Designing a minibinder against a DUF3291 domain-containing protein

Target sequence: MLRSRWRAGPAAGAQGPVLVAITEFTARNPLHLPGIARAGFALAREWDDLEGAVGVWLWAEPGRRRTGSVSVWTGERAVRGFVRLPAHVAIMRRYRGRGSLSSATWTAERFDEREIWRTAYRRLSRAPEGAAPRP

Starting binder: NLLEFYRSLDEEEQEEFLNFAFFAAVLYEARSDDDYSSDDDRDFYEFAAEFYSEHGPKFESFFKRLFGEDYEKLSRDEILFLLAPLYLDLADA

All structures and binding outcomes here are computed predictions, with no experimental measurements behind them.

1. Problem: In the starting binder, the first incumbent, E15 lies near the like-charged target E61, D40 forms salt bridges with target R38 and R45, and F44 has no stable contact. Do E15V, D40T and F44L together increase binding, decrease it or leave it unchanged? Solution: Predicted binding decreases, and the variant cannot be placed reliably. Losing the salt bridges may outweigh any relief from charge repulsion.

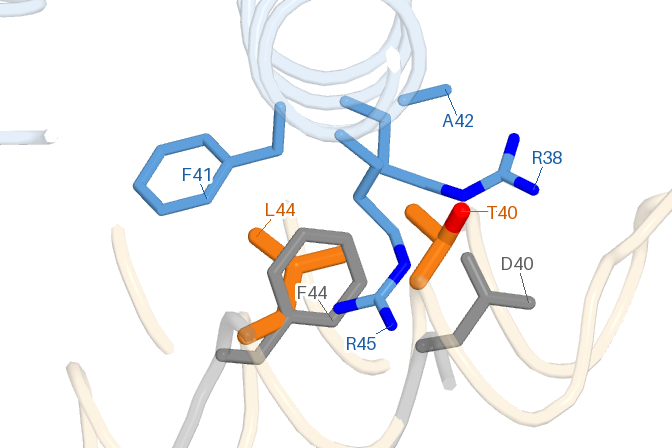
D40T and F44L near target R38, F41 and R45, with old side chains gray, new ones orange and target residues blue. In every panel, a dashed line is a polar contact in that particular model; some don't hold up in repeat predictions, and the text doesn't count them.

2. Problem: Binder V26 rests against target P34 and F41, A30 against target R38, and F51 against target L2. Is it true that V26F, A30L and F51L would leave binding unaffected? Solution: No, predicted binding drops sharply. The modelled arrangement is uncertain, but two larger side chains on helix 2 may crowd the interface.

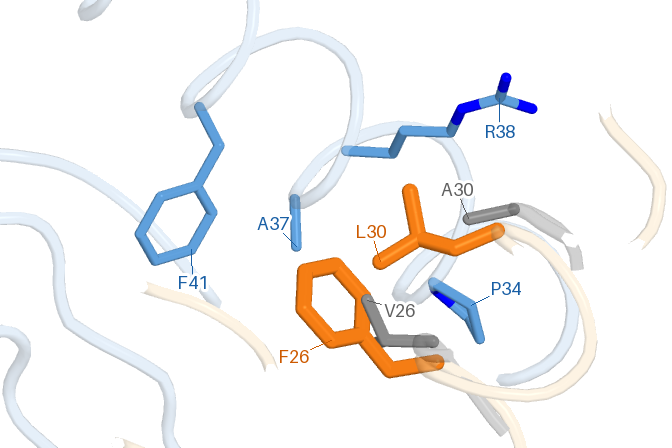
V26F and A30L beside target P34, R38 and F41.

3. Problem: Binder N19 touches target L2, F44 has no regular partner, and A91 meets target P30 and L31. What do N19L, F44Y and A91F do to the strength of the complex? Solution: They are predicted to weaken it greatly. No dependable structure shows why, though phenylalanine may be too bulky for alanine's place on helix 4.

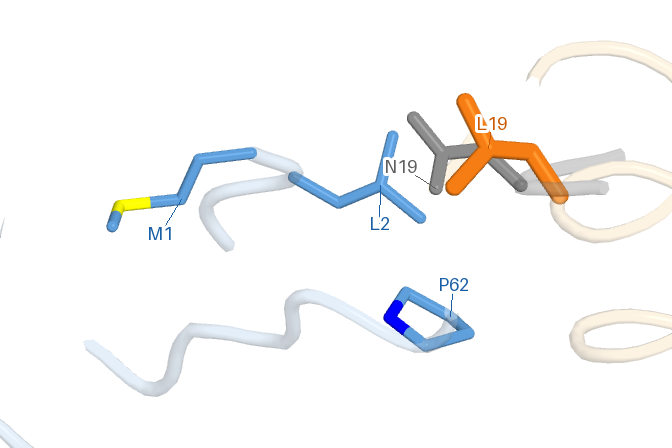
N19L with target M1, L2 and P62.

4. Problem: Binder A30 touches target R38, D40 pairs with target R38 and R45, and F47 lies against target R3, S4 and F41. Is the A30E, D40W, F47W variant worth synthesizing for tighter binding? Solution: No, it is predicted to bind worse. E30 gains a salt bridge to target R38, while W47 adds target L2, W59 and a hydrogen bond to the R3 backbone. W40 leans on target R38, F41 and R45 but cannot pair charges, and binder D43 also loses its bridge to target R45. The lost ion pairs plausibly outweigh the gains.

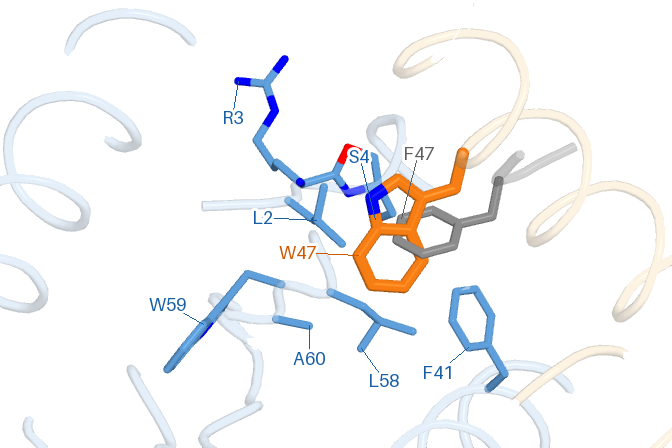
F47W among target L2, R3, F41 and W59.

5. Problem: Binder A30 meets target R38, and F47 meets target R3, S4 and F41. Binder Y87 touches target P30 and P34, hydrogen bonding to the former's backbone. Could you tell me whether A30E, F47Y and Y87F are likely to hurt the interaction? Solution: Yes, the predicted harm is large, and the binder's placement is unresolved. Removing the hydroxyl at 87 rules out its hydrogen bond, while adding one at 47 may bury an unpartnered polar group.

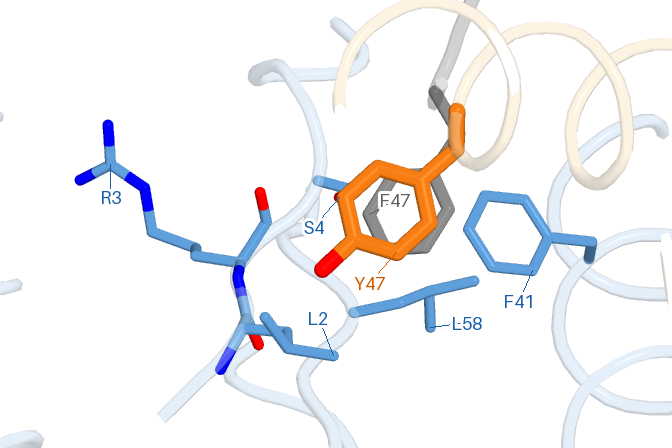
F47Y beside target L2, R3, S4 and F41.

6. Problem: Binder F23 contacts target L2, D43 touches target F41 and pairs with target R45, and Y87 meets target P30 and P34. Would dropping the F23M, D43E, Y87K variant from the panel mean missing a better binder? Solution: No, drop it; computed binding declines steeply. The new contacts are uncertain, but lysine is probably a poor replacement for a ring lying against prolines.

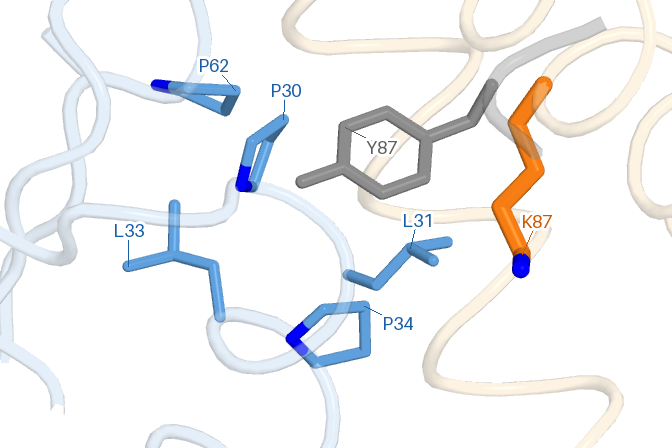
Y87K, with the variant overlaid on the earlier design's pose, near target P30, P34 and P62.

7. Problem: Binder F22 nestles among target L2, L33, P34, A37, A60 and P62. Binder F44 lacks a stable contact, and Y87 meets target P30 and P34. How would you classify the effect of F22Q, F44W and Y87L on binding? Solution: Greatly decreased in the prediction, with no trustworthy geometry. Putting polar glutamine into that nonpolar patch is a likely contributor.

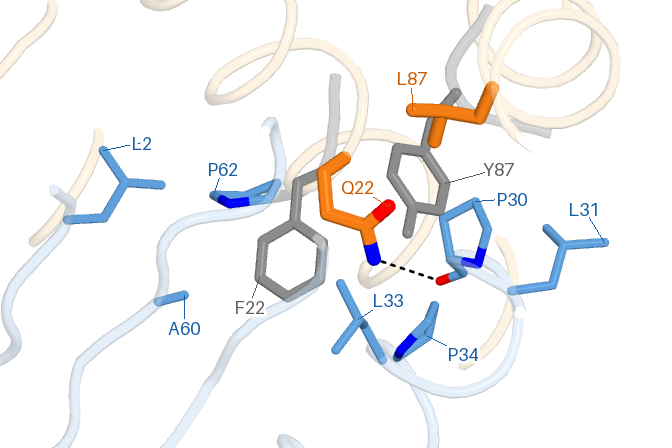
F22Q and Y87L among target L2, P30, L33, P34 and P62.

8. Problem: Target R38 touches binder A30, pairs with binder D35 and grazes binder Y36. Is it true that A30L, D35A and Y36R would leave binding unaffected? Solution: No, binding is expected to drop. The complex is not modelled reliably, but a loop that loses an acid and gains a base should attract the target's arginine less.

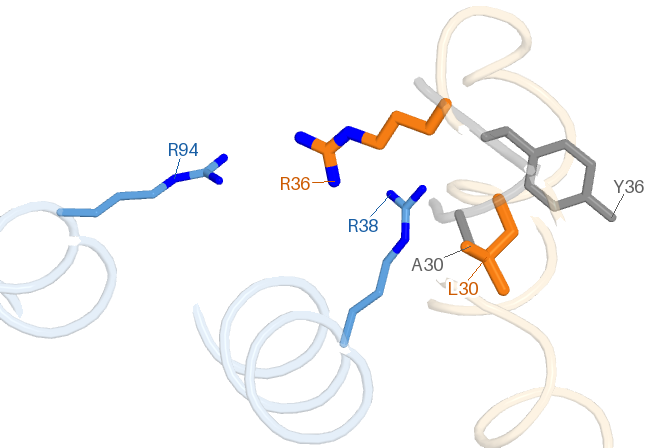
A30L and Y36R with target R38 and R94.

9. Problem: Binder E29 lies against target P34 and G35, hydrogen bonding to the latter's backbone. Binder D35 pairs with target R38, and A91 touches target P30 and L31. What do E29W, D35H and A91S do to the complex's strength? Solution: They weaken it severely in the model, leaving no clear binding mode. Removing two acids near target R38 may be responsible.

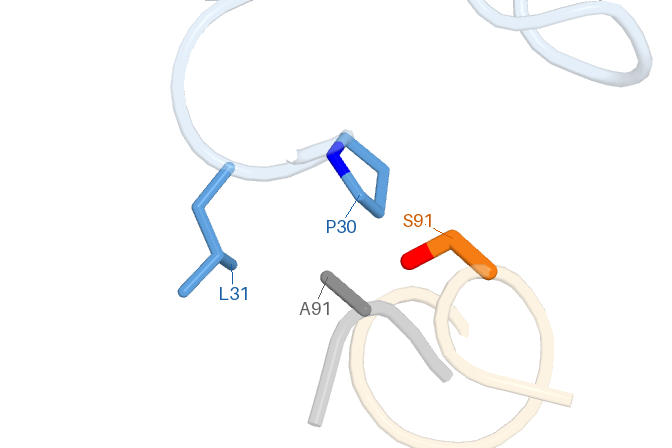
A91S beside target P30 and L31.

10. Problem: Binder A25 contacts target P34, F44 has no consistent partner, and E46 just brushes target R5. Is the A25P, F44K, E46Y variant worth making for tighter binding? Solution: No, it is predicted to bind far worse. Its contacts cannot be established, but proline lacks the backbone NH that a helix uses and may distort helix 2.

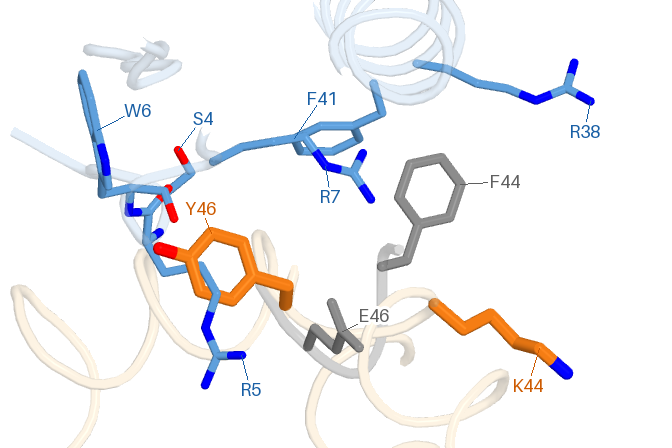
F44K and E46Y, with the variant overlaid on the earlier design's pose, near target R5, R7, R38 and F41.

11. Problem: Binder F23 touches target L2, E50 forms a salt bridge with target R5, and D92 skims target L31. Could you say whether F23Y, E50N and D92P are likely to hurt the interaction? Solution: Yes, they are predicted to hurt it. Y23 keeps target L2 and adds target F41, but N50 and P92 make no lasting contact, and binder D39 no longer rests against target R45. The lost charge pair at 50 is a plausible cause.

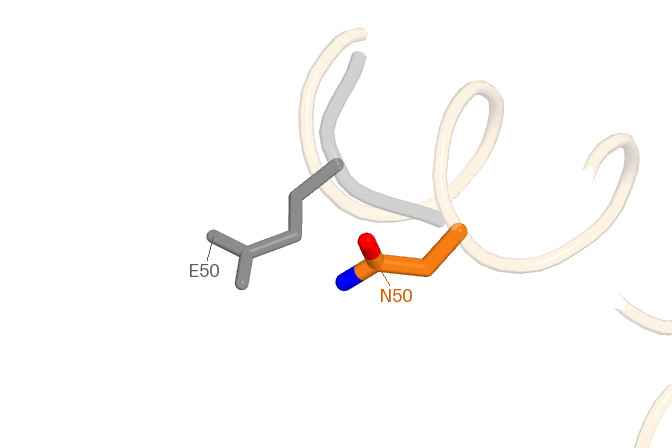
E50N, with the old binder overlaid on the new pose and no target residue close enough to draw.

12. Problem: Binder F44 on helix 3 has no stable contact, F51 touches target L2, and L88 touches target L31. I'm tempted to drop the F44I, F51Y, L88T variant. Would I miss a better binder? Solution: Yes, keep it; predicted binding is far better, and it becomes the incumbent. I44 fits against target A37, R38 and F41, while Y51 and T88 keep their predecessors' partners. Target R38 gains salt bridges to binder E29 and D41 and loses the one to D40. Branched isoleucine may seat helix 3 better than phenylalanine, although none of these substitutions is tested alone.

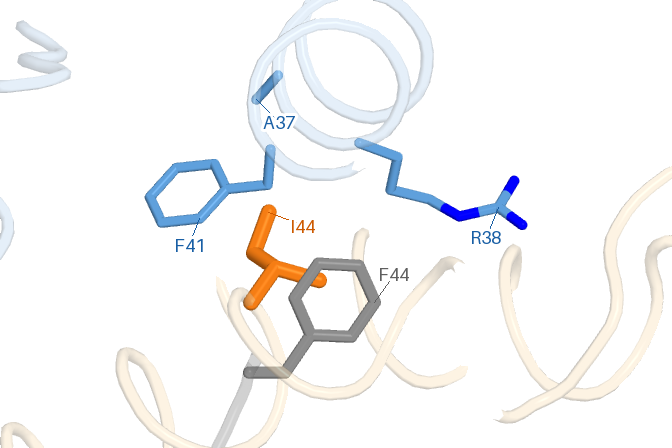
F44I beside target A37, R38 and F41.

13. Problem: Binder F23 meets target L2, I44 meets target A37, R38 and F41, and E50 pairs with target R5. Is binding increased, decreased or unchanged by F23H, I44L and E50Y? Solution: Predicted binding is greatly decreased. H23 still touches target L2, but L44 retains only target F41, and Y50 merely grazes target R3. Binder E29 also loses its bridge to target R38. Side-chain shape at 44 and the missing ion pairs may both matter.

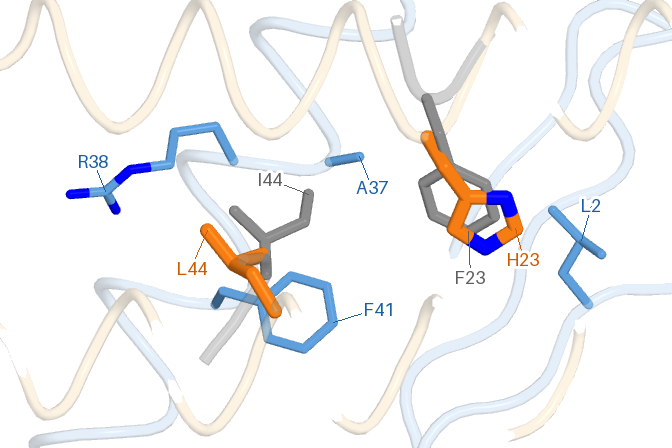
I44L and F23H with target L2, A37, R38 and F41.

14. Problem: Binder N19 touches target L2, E29 bonds to target R38 and the G35 backbone, and F47 spans target L2, R3, S4 and F41. Is it true that N19D, E29L and F47M would leave binding unaffected? Solution: No, computed binding falls sharply, and no convincing arrangement emerges. Leucine cannot make glutamate's polar bonds, and methionine probably covers less surface than the ring.

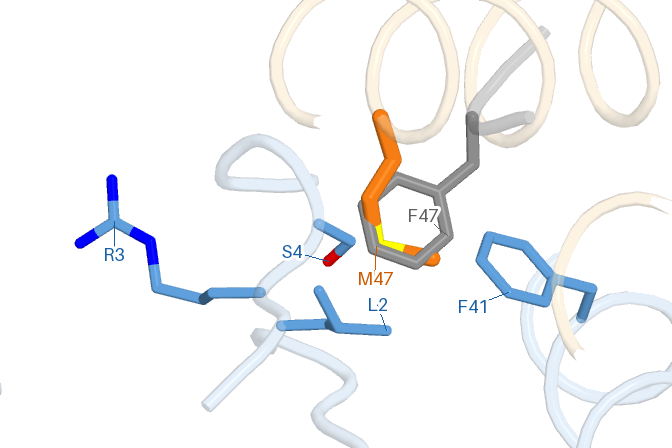
F47M near target L2, R3, S4 and F41.

15. Problem: Binder A30 touches target R38, D41 pairs with that arginine, and D39 has a backbone hydrogen bond to target R45. What do A30Y, D39Q and D41Y do to the strength of the complex? Solution: They are predicted to weaken it. Y30 still touches target R38, but Q39 and Y41 have no stable partners, and binder E29 loses its salt bridge too. Tyrosine contact apparently cannot replace charge pairing around this arginine.

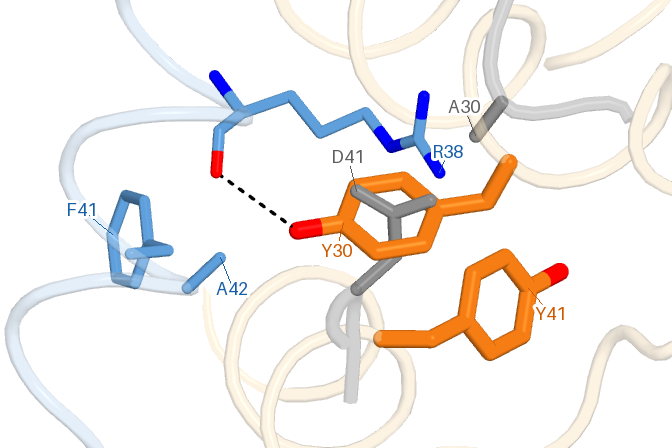
A30Y and D41Y with target R38, F41 and A42.

16. Problem: Binder D39 has a backbone hydrogen bond to target R45, R76 makes no regular contact, and A91 touches target P30. Is the D39P, R76E, A91G variant worth synthesizing for tighter binding? Solution: Yes, it is predicted to bind better and becomes the incumbent. P39 rests against target R38, and G91 only brushes target P30 and R65, while binder E29 loses its hydrogen bond to target G35. These contacts do not clearly explain the gain. Proline may steady the loop, or E76 may favor the arginine-rich site from a distance.

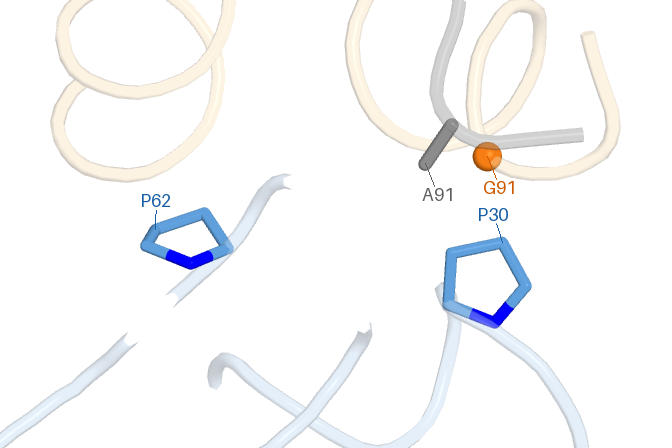
A91G near target P30 and P62.

17. Problem: Binder E15 hydrogen bonds to the target M1 backbone, E29 pairs with target R38, and F47 covers target L2, R3, S4 and F41. Could you let me know whether E15Q, E29Q and F47L are likely to hurt the interaction? Solution: Yes, the expected loss is large. With the geometry uncertain, the neutralized charge at 29 and the missing ring at 47 are both reasonable suspects.

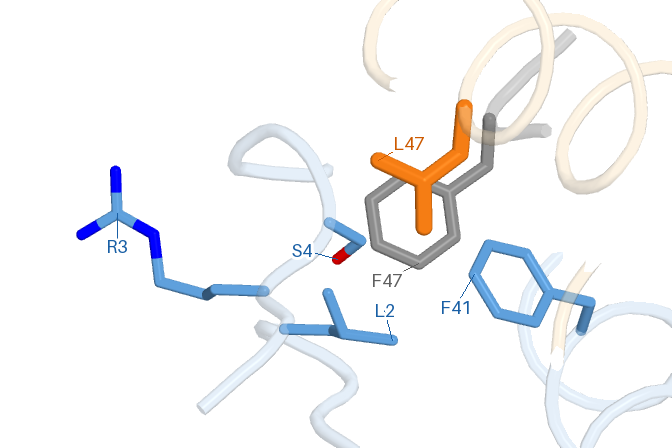
F47L beside target L2, R3, S4 and F41.

18. Problem: Binder F23 contacts target L2, loop residue S38 has no steady partner, and E50 pairs with target R5. Would leaving out the F23A, S38N, E50D variant mean missing a better binder? Solution: No, leave it out; predicted binding declines greatly, and its placement is unreliable. Alanine may leave target L2 uncovered, and the shorter aspartate may struggle to reach target R5.

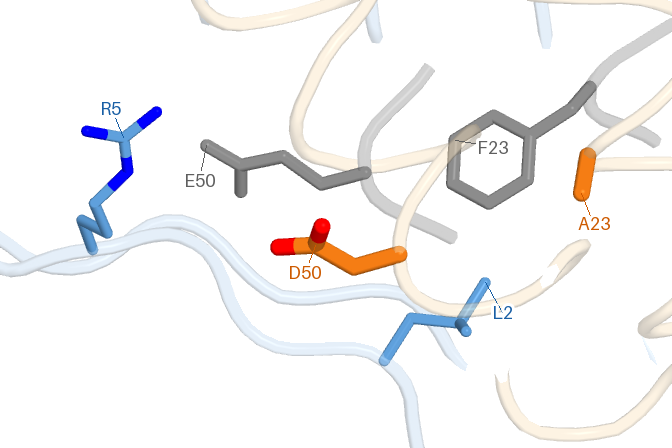
E50D and F23A with target L2 and R5.

19. Problem: Binder L18 grazes target P62 and G63, while binder D33 and D40 form salt bridges with target R38 and R45, respectively. How would you classify the effect of L18M, D33S and D40T on binding? Solution: Strongly decreased in the prediction. M18 contacts target G63, S33 hydrogen bonds to target R38, and T40 meets target F41 and A42. Both loop salt bridges disappear, as does that of binder E29, suggesting that neutral contacts compensate poorly.

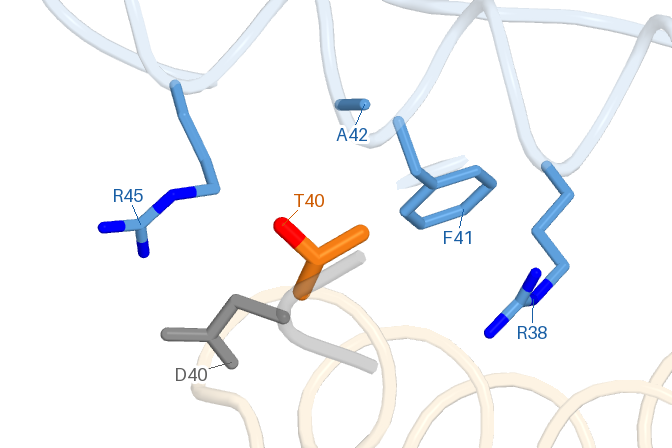
D40T, with the old binder overlaid on the new pose, near target R38, F41, A42 and R45.

The best design is variant 16, which carries F44I, F51Y and L88T together with D39P, R76E and A91G. It is predicted to bind far better than the starting binder, and its interface is modelled with confidence.

Final binder: NLLEFYRSLDEEEQEEFLNFAFFAAVLYEARSDDDYSSPDDRDIYEFAAEYYSEHGPKFESFFKRLFGEDYEKLSEDEILFLLAPLYTDLGDA

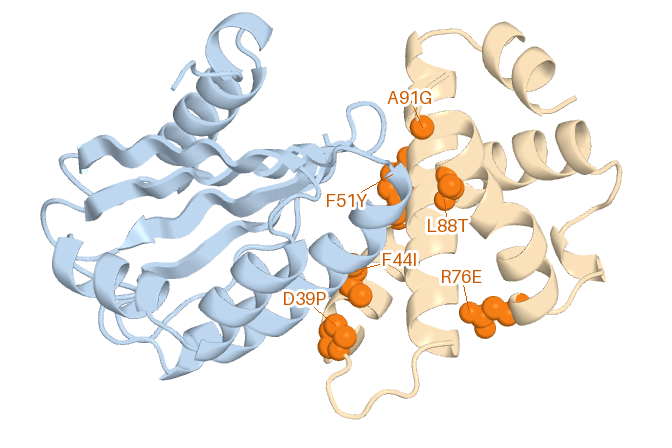
The whole final complex, with the target pale blue, the binder pale orange and side chains that differ from the start as orange spheres.

Against this target, the predictions favor a nonpolar center bordered by acids. On the binder, aromatic F22 covers target L2, L33, P34, A37 and P62, while F47 spans target L2, R3, S4 and F41. Binder N19, F23 and Y51 also surround target L2. Small A25 and V26 meet target P34, branched I44 fits target A37, R38 and F41, and Y87 offers a ring to target P30, L33 and P62, plus a hydrogen bond to the P62 backbone.

Around this center, the models favor carboxylates facing the target's arginines. Binder E29, D33 and D41 pair with target R38, binder D40 and D43 with target R45, and binder E50 with target R5. Binder D43 also reaches target R7, and D92 reaches target R65.

The predictions disfavor variants that remove these paired acids, replace the rings at binder positions 22, 23, 47 or 87 with nonaromatic side chains, enlarge positions 26 or 30, or put proline inside helix 2. Because every variant combines substitutions, these preferences are inferences from the combinations, and no single substitution's effect is established.